# Matching a charged helical surface on a STAS/SEC14 domain

A surface that mixes charge with hydrocarbon poses an awkward problem: a binder must cover the nonpolar parts without stranding polar groups away from water. The site on this STAS/SEC14 domain-containing protein from Mesorhizobium is such a surface. One helical stretch is rich in lysine and arginine, while a neighboring helix and loop present valine, leucine and phenylalanine.

Target sequence: MAVFLQRNGALVSLLAEAPADPADGERYVEALGRLSLEQEPFVLLVDIGIEIALSDAQRKAQNLWYKAQREQLEKACRACALVRSAADDNMQRVWQSLFGFPVLVTRSRAEADAFLSGYAPKDYAK

The binder is an 87-residue minibinder that meets the site with helices 1 and 3.

Starting sequence: DERDRTILRGLDQLFDIFNDLLDLKEEFKRSGPGERPDFRRRADVLRRRLERLWDEMVVRKGNVPLKDIMNFYYENFAKPVFDDINS

Here is the predicted structure of the unmutated complex.
């Protein structure tokens, strides 16, 4: 079971599948680093079906990643959908406030997919 | 459409405070009981930094997006650390 980052066309997906693994925190931070290397326009799906327990060092690394890479991420990423079982309006507002591109937080993978399809980079490039 | 530059400056300060708090937590884990009053004082310094950021951005400026973000980070990350150090 792993946290992993994959790209299929304009879709970049950060995924995590049960059961939880002690190495998931390391994989998550590594995936954030690899996400920063994406320079071609994309839409981002985050579907982490488990809670990833980050160590204090990993939480610091995530915060430093955001500070260092937010601007670059905003240049390439056109939209992000996060699939969360506990999604609500407050979570939506928080996640949207962190980024300048459209963000959806939803319980529904189908809704996330529909949201991202509307922002596909090909539409923006025209 | 660009985001409010004030929000981004506030986030930068918030994450600086949070990272300093994580550093303090890590040191606290390695500390002995006799060092606890020192950690409480250092935590108070960080708490006052958070309060100043809150006063500036939320109370005086009424920045609702930053208010939501600060509440989230406080409740989920900062408060547990402060409670640990003061327990």
């Amino acid at each position: 079971m792993a946290v992993f980052l994959q790209r299929n066309g304009a879709l970049v997906s950060l995924l995590a599948e049960a059961p939880a693994d002690p190495a998931d925190g390391e994989r998550y931070v590594e995936a954030l680093g690899r996400l920063s290397l994406e320079q071609e326009p994309f839409v981002l799906l985050v579907d982490i079906g488990i809670e990833i327990a980050l160590s204090d060092a990993q939480r610091k690394a995530q915060n430093l990643w955001y500070k260092a890479q937010r601007e670059q991420l905003e240049k390439a990423c056109r939209a992000c959908a996060l699939v969360r079982s506990a999604a609500d309006d407050n979570m939506q507002r928080v996640w949207q406030s962190l980024f300048g591109f459209p963000v959806l937080v939803t319980r529904s993978r189908a809704e996330a997919d529909a949201f991202l399809s509307g922002y596909a980079p090909k539409d923006y490039a025209k | 459409d660009e985001r409010d530059r004030t929000i981004l400056r506030g986030l930068d300060q918030l994450f600086d405070i949070f990272n300093d708090l994580l550093d303090l937590k890590e040191e606290f884990k390695r500390s002995g009981p006799g060092e606890r009053p020192d950690f409480r004082r250092r935590a108070d310094v960080l708490r006052r930094r958070l309060e100043r950021l809150w006063d500036e951005m939320v109370v005086r400026k009424g920045n609702v997006p930053l208010k939501d973000i600060m509440n989230f980070y406080y409740e989920n990350f900062a408060k547990p650390v402060f409670d640990d150090i003061n327990s």

Every outcome here comes from a prediction, and the structures too are computed rather than measured. Each variant is made from the current lead, the best design so far, and compared with it.

## Binder helix 1 opposite target K60

The first variant carries N19→S. Binder N19, in helix 1, lies against target K60 and hydrogen-bonds to target N63. The predicted effect is negative, and the starting design remains the current lead. The variant cannot be placed reliably on the target, so its contacts are unknown, but serine is probably too short to reproduce the amide's hydrogen bond.

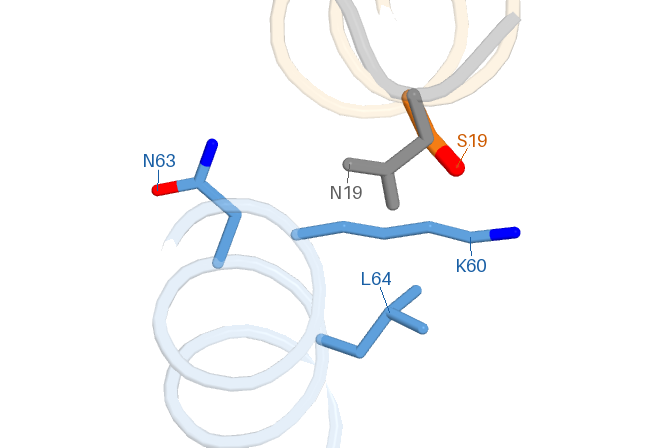
N19→S beside target K60, N63 and L64, with the old side chain in gray, the new one in orange and target residues in blue. Each close-up shows one of several predicted models, with close polar atoms joined by dashes; a bond that most other predictions lack is treated as absent in the text.

One turn along, L22→Q replaces a leucine that rests against target D56, R59 and K60. This mutation is expected to hurt and is set aside. Again the modelled placement is uncertain. Arginine and lysine have long hydrocarbon stems beneath their charges, and these plausibly suit leucine better than a polar amide.

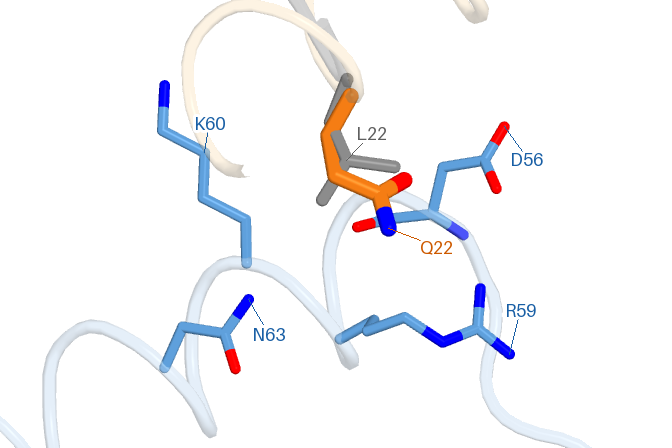
L22→Q among target D56, R59, K60 and N63.

## The flanks of the interface

In binder helix 3, D68→I exchanges an aspartate that forms a salt bridge with target R93 for a branched hydrocarbon. The predicted effect is neutral, so D68 stays. The isoleucine leans on target V94 instead, suggesting a roughly even trade between an ion pair and a nonpolar contact.

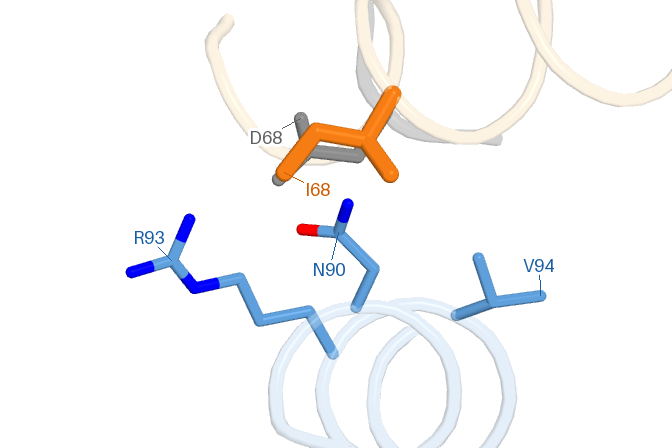
D68→I near target N90, R93 and V94.

The next variant combines D12→W and K29→Y in helix 1 with Y73→F in helix 3. Binder D12 touches target K67, K29 pairs with target D56, and Y73 grazes target L98. Together the mutations are expected to make little difference, and none is kept. W12 still meets K67, Y29 and F73 have no lasting target contact, and binder E26 no longer sits near the like charge of D56. Relief of that repulsion may offset the lost salt bridge, though the effects cannot be separated.

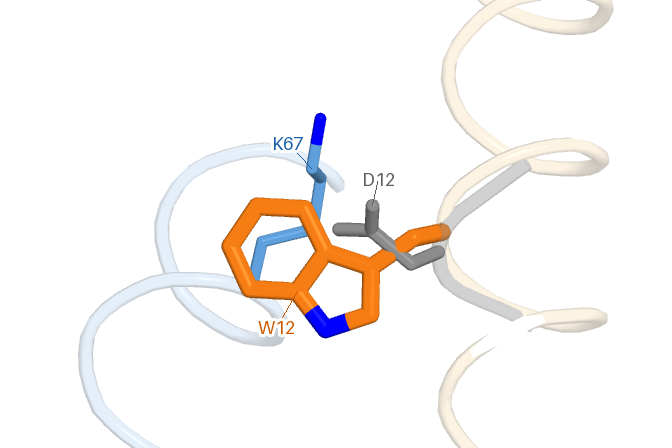
D12→W beside target K67.

F18→I alters a helix 1 residue whose ring only brushes target N63. Predicted binding is essentially unchanged, and the current lead stands. Isoleucine makes the same marginal contact, so the ring appears to offer the target little.

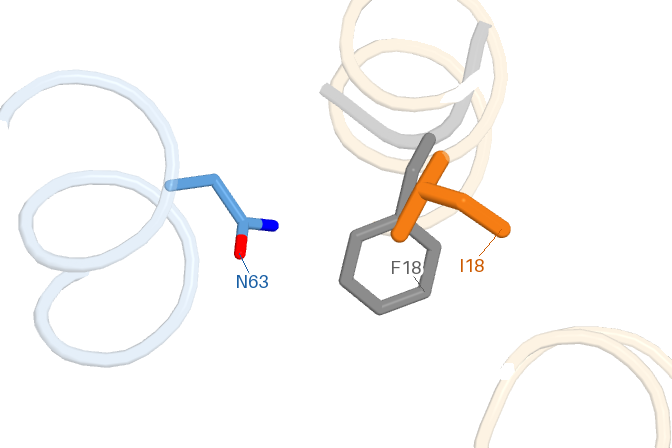
F18→I beside target N63.

Further along helix 1, E26→N removes a negative charge that lies close to target D56, itself negative. The mutation is expected neither to help nor to hurt, and is not retained. N26 settles against D56 without the charge conflict. The original repulsion may be mild, perhaps screened by water and by binder K25 and K29.

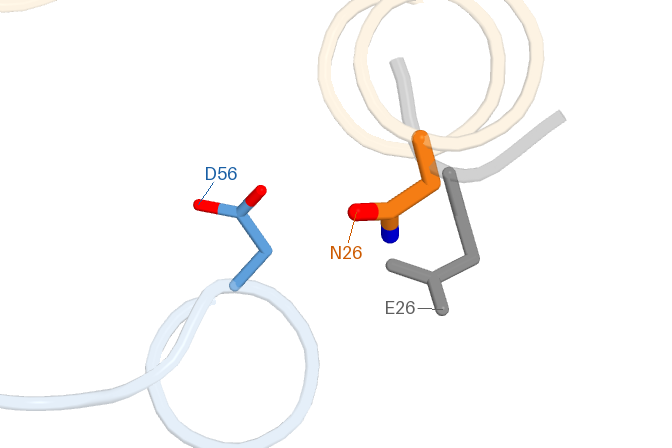
E26→N beside target D56.

## Around target N63 and R59

N19→W puts a bulky indole in place of the binder amide that contacts target K60 and hydrogen-bonds to target N63. The predicted effect is strongly negative, and N19 stays. No dependable arrangement of the complex emerges, but tryptophan probably crowds the target helix while giving up the hydrogen bond. With serine also unfavorable, this position seems to need both the size and the polar geometry of asparagine.

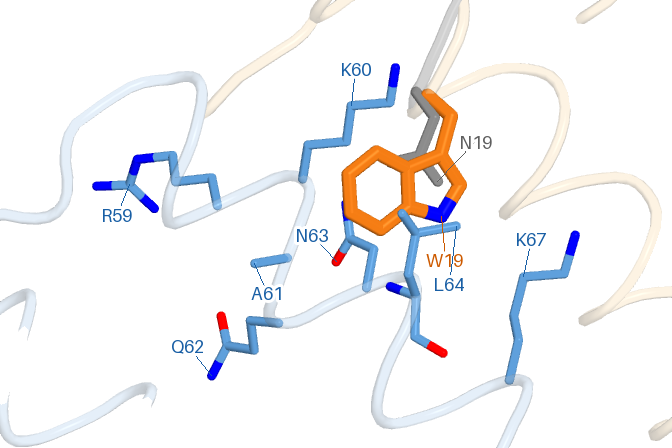
N19→W laid onto the earlier design's pose, with target residues including R59, K60, N63, L64 and K67.

With F18→V, a still smaller side chain than isoleucine replaces the binder ring at the edge of target N63. The prediction shows no real change, so the current lead keeps phenylalanine. Valine also just skims N63, consistent with a position that contributes little direct contact.

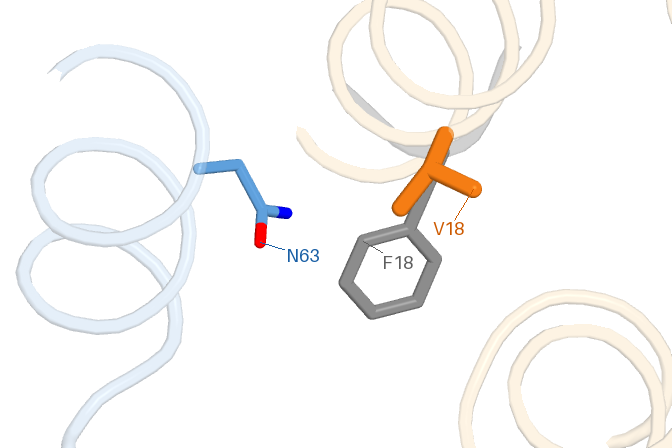
F18→V beside target N63.

On helix 3, F77→Q swaps a ring that lies against target R59 for a flexible amide. This mutation is expected to help, and the variant becomes the current lead. Q77 makes only glancing contact with R59, so the contacts do not explain the gain. One possibility is that glutamine is more easily accommodated beside this polar part of the target.

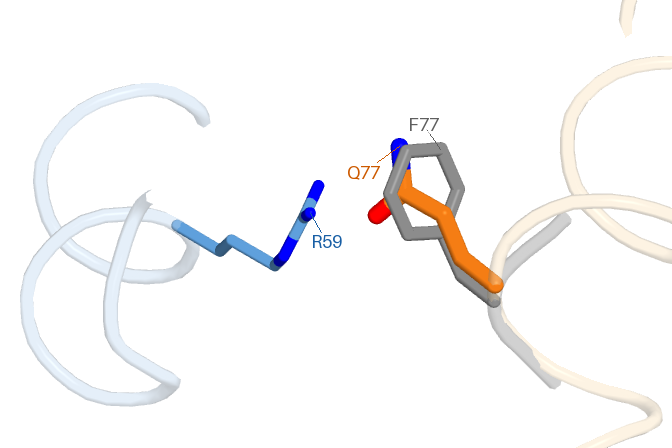
F77→Q beside target R59.

## The start of helix 1 and the target's aromatic patch

D4→R, L11→A and F15→L come together in helix 1. Binder D4 has no persistent partner on the target, L11 touches target Y66 and L98, and F15 lies across target N63, Y66 and K67. The predicted effect is large and positive, and all three mutations join Q77 in the current lead.

R4 now forms a salt bridge with target E74, hydrogen-bonds to the backbone of target S97 and L98, and rests on target F99. A11 is out of steady contact, while L15 keeps the neighbors that phenylalanine had. Arginine is well suited to the end of a target helix, where its guanidinium group can donate hydrogen bonds to exposed carbonyls. The smaller residues at 11 and 15 may also let the binder seat more comfortably, and no single mutation can be given the credit.

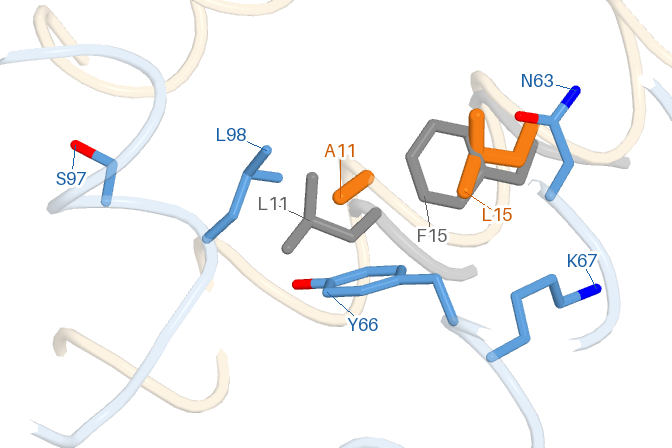
F15→L and L11→A facing target N63, Y66, K67, S97 and L98.

Another variant joins R4→K and D23→S in helix 1 to I69→M in helix 3. Binder R4 links target E74 with the S97 to F99 segment, D23 forms a salt bridge with target K60, and I69 sits against target S97 and L98. The combination is expected to hurt substantially and is dropped.

K4 hydrogen-bonds to the backbone of target Q96 and F99 in place of arginine's network. S23 holds K60 through a hydrogen bond, and M69 retains isoleucine's partners. Binder I7, L8 and N19 gain packing contacts with target S97, L98 and N63, respectively. These additions evidently do not compensate. The altered network at position 4 and the lost charge at 23 are both plausible causes, but neither is isolated.

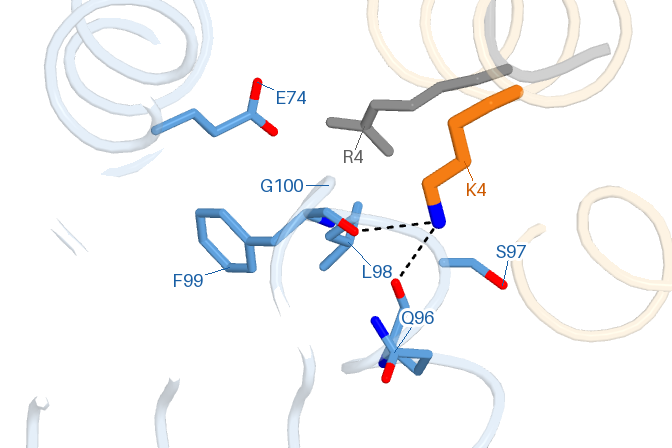
R4→K near target E74 and the segment from Q96 to G100.

## Ion pairs along the helices

D16→T, D23→G and D68→Y replace binder aspartates that form salt bridges with target K67, K60 and R93, respectively. Here the predicted effect is sharply negative, leaving the current lead in place. The complex is too uncertain for new contacts to be read. Removing several acids opposite a basic surface probably weakens the attraction, and glycine may also destabilize helix 1. Since D68→I was tolerated earlier, losing that charge alone seems an unlikely explanation.

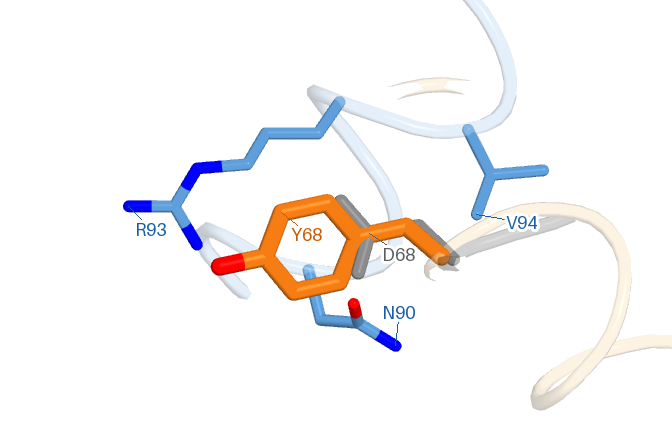
D68→Y near target N90, R93 and V94.

K25→I changes a helix 1 lysine that both lies against target D56 and pairs with its charge. The expected effect is negligible, and lysine is retained. I25 hardly reaches D56, while binder E26 comes into contact with it. This salt bridge appears dispensable, possibly because binder K29 also serves D56.

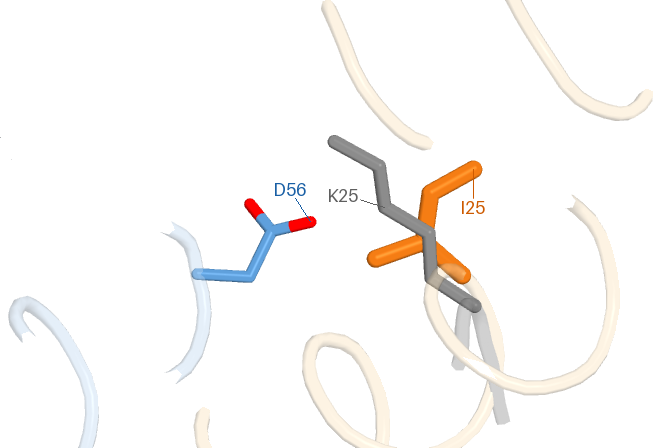
K25→I beside target D56.

## From target N63 out to R70 and D56

F18→V is now made in the current lead, where the binder ring still has only a faint contact with target N63. The predicted effect is positive, and V18 is carried forward. Valine itself remains at the fringe of N63, but binder Q77 gains a hydrogen bond to that residue. The smaller side chain may give glutamine room to reach it. That would fit the neutral results for valine and isoleucine earlier, when position 77 held a phenylalanine unable to make this bond, although positions 4, 11 and 15 have also changed since.

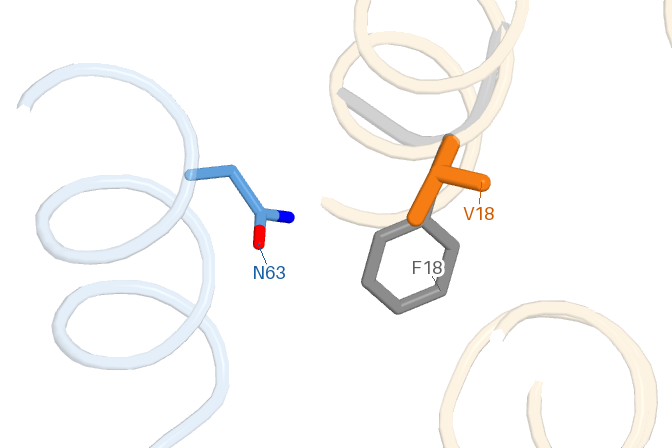
F18→V next to target N63.

Near the start of helix 1, L8→Y replaces a leucine that contacts target R70. Predicted binding stays about level, so L8 remains. Tyrosine spreads over target R70, E71 and E74 and hydrogen-bonds to E74. Meanwhile binder R4 loses its salt bridge to E74 and its packing against target F99, gaining a hydrogen bond to the F99 backbone. The two binder side chains seem to compete for the same patch.

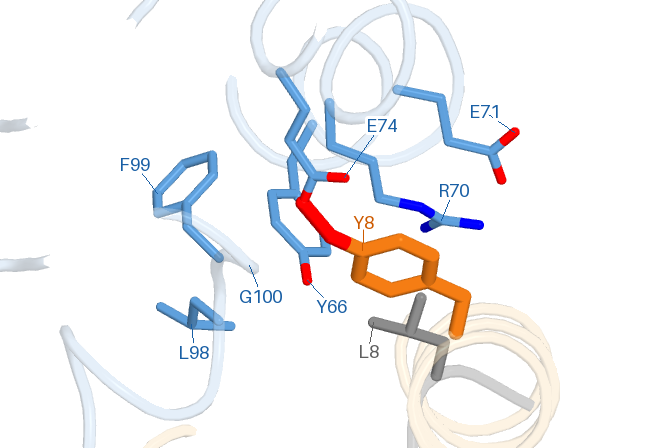
L8→Y with target residues including R70, E71, E74 and F99.

K25→H, D44→E and I85→V place a mutation in each binder helix. K25 touches and charge-pairs with target D56, whereas D44 and I85 make no sustained contact with the target. The set is expected to leave binding much as it is, and is not adopted. H25 stays against D56 and hydrogen-bonds to it, which may substitute for the salt bridge. E44 and V85 are conservative replacements that remain outside the interface.

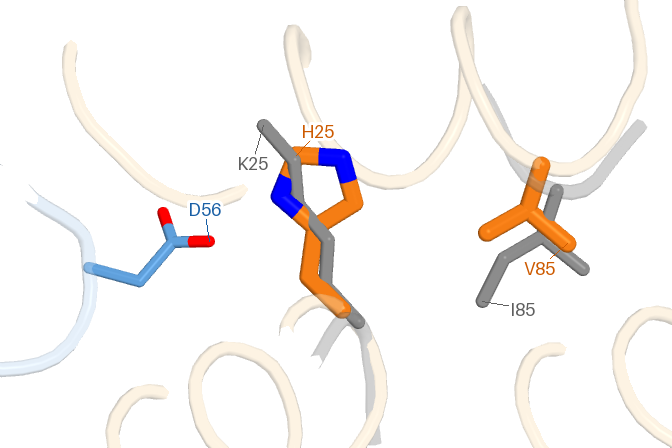
K25→H and I85→V, with target D56 drawn.

L8→F puts a ring without a hydroxyl in place of the binder leucine that meets target R70. The predicted effect is neutral, and the current lead is unchanged. F8 contacts target R70 and F99, but binder R4 gives up its salt bridge to target E74, its hydrogen bond to the target S97 backbone and its contact with F99. As with tyrosine, the ring seems to gain about as much as it takes from its neighbor.

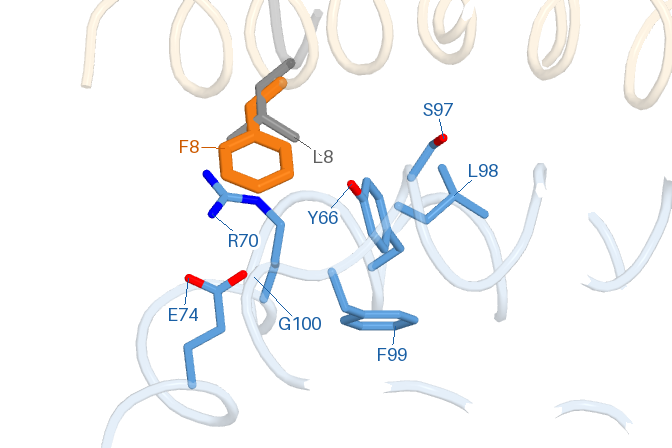
L8→F with target residues including R70, E74, S97 and F99.

## The assembled interface

The best design overall carries D4→R, L11→A, F15→L, F18→V and F77→Q. It is predicted to bind far better than the starting design, and its interface is modelled with confidence.

Final sequence: DERRRTILRGADQLLDIVNDLLDLKEEFKRSGPGERPDFRRRADVLRRRLERLWDEMVVRKGNVPLKDIMNFYYENQAKPVFDDINS

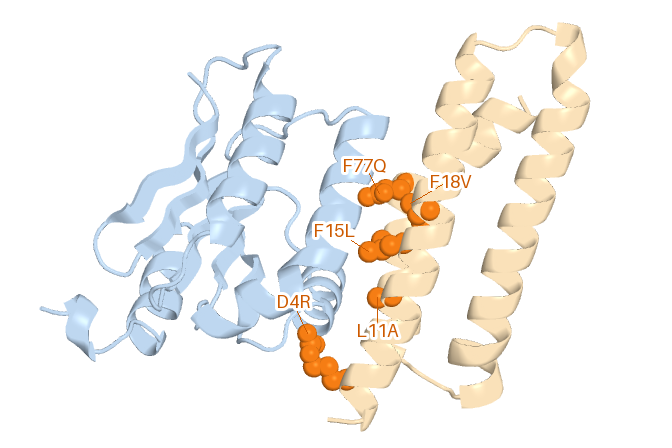
The whole final complex, with the target in pale blue, the binder in pale orange and side chains that differ from the start as orange spheres.

## What this target wants from a binder

At the center of helix 1, the predictions favor asparagine at 19, hydrogen-bonded to target N63, and leucine at 22, against target D56, R59 and K60. Serine or tryptophan at 19 and glutamine at 22 are each expected to hurt. Nearby, they favor glutamine at 77 together with a small valine at 18, a combination in which helix 3 also hydrogen-bonds to N63.

At the start of helix 1, the favored set is arginine at 4, alanine at 11 and leucine at 15, with the arginine reaching target E74 and the backbone of S97 and L98. The evidence supports these as a group. Leucine suffices at 8, where aromatic rings add contacts at the arginine's expense. On helix 3, nonpolar I69 and F72 cover target S97, L98 and V94, though neither is tested alone.

Acids at binder 16 and 23 complement target K67 and K60 and are safest kept, since the variants that remove one or both, alongside other mutations, fare much worse. The charges at 25, 26 and 68 can each be replaced with little predicted effect. Overall, the predictions favor moderately sized side chains with well-placed polar groups, and argue against crowding target N63 or stripping away the acids that face the target's lysines.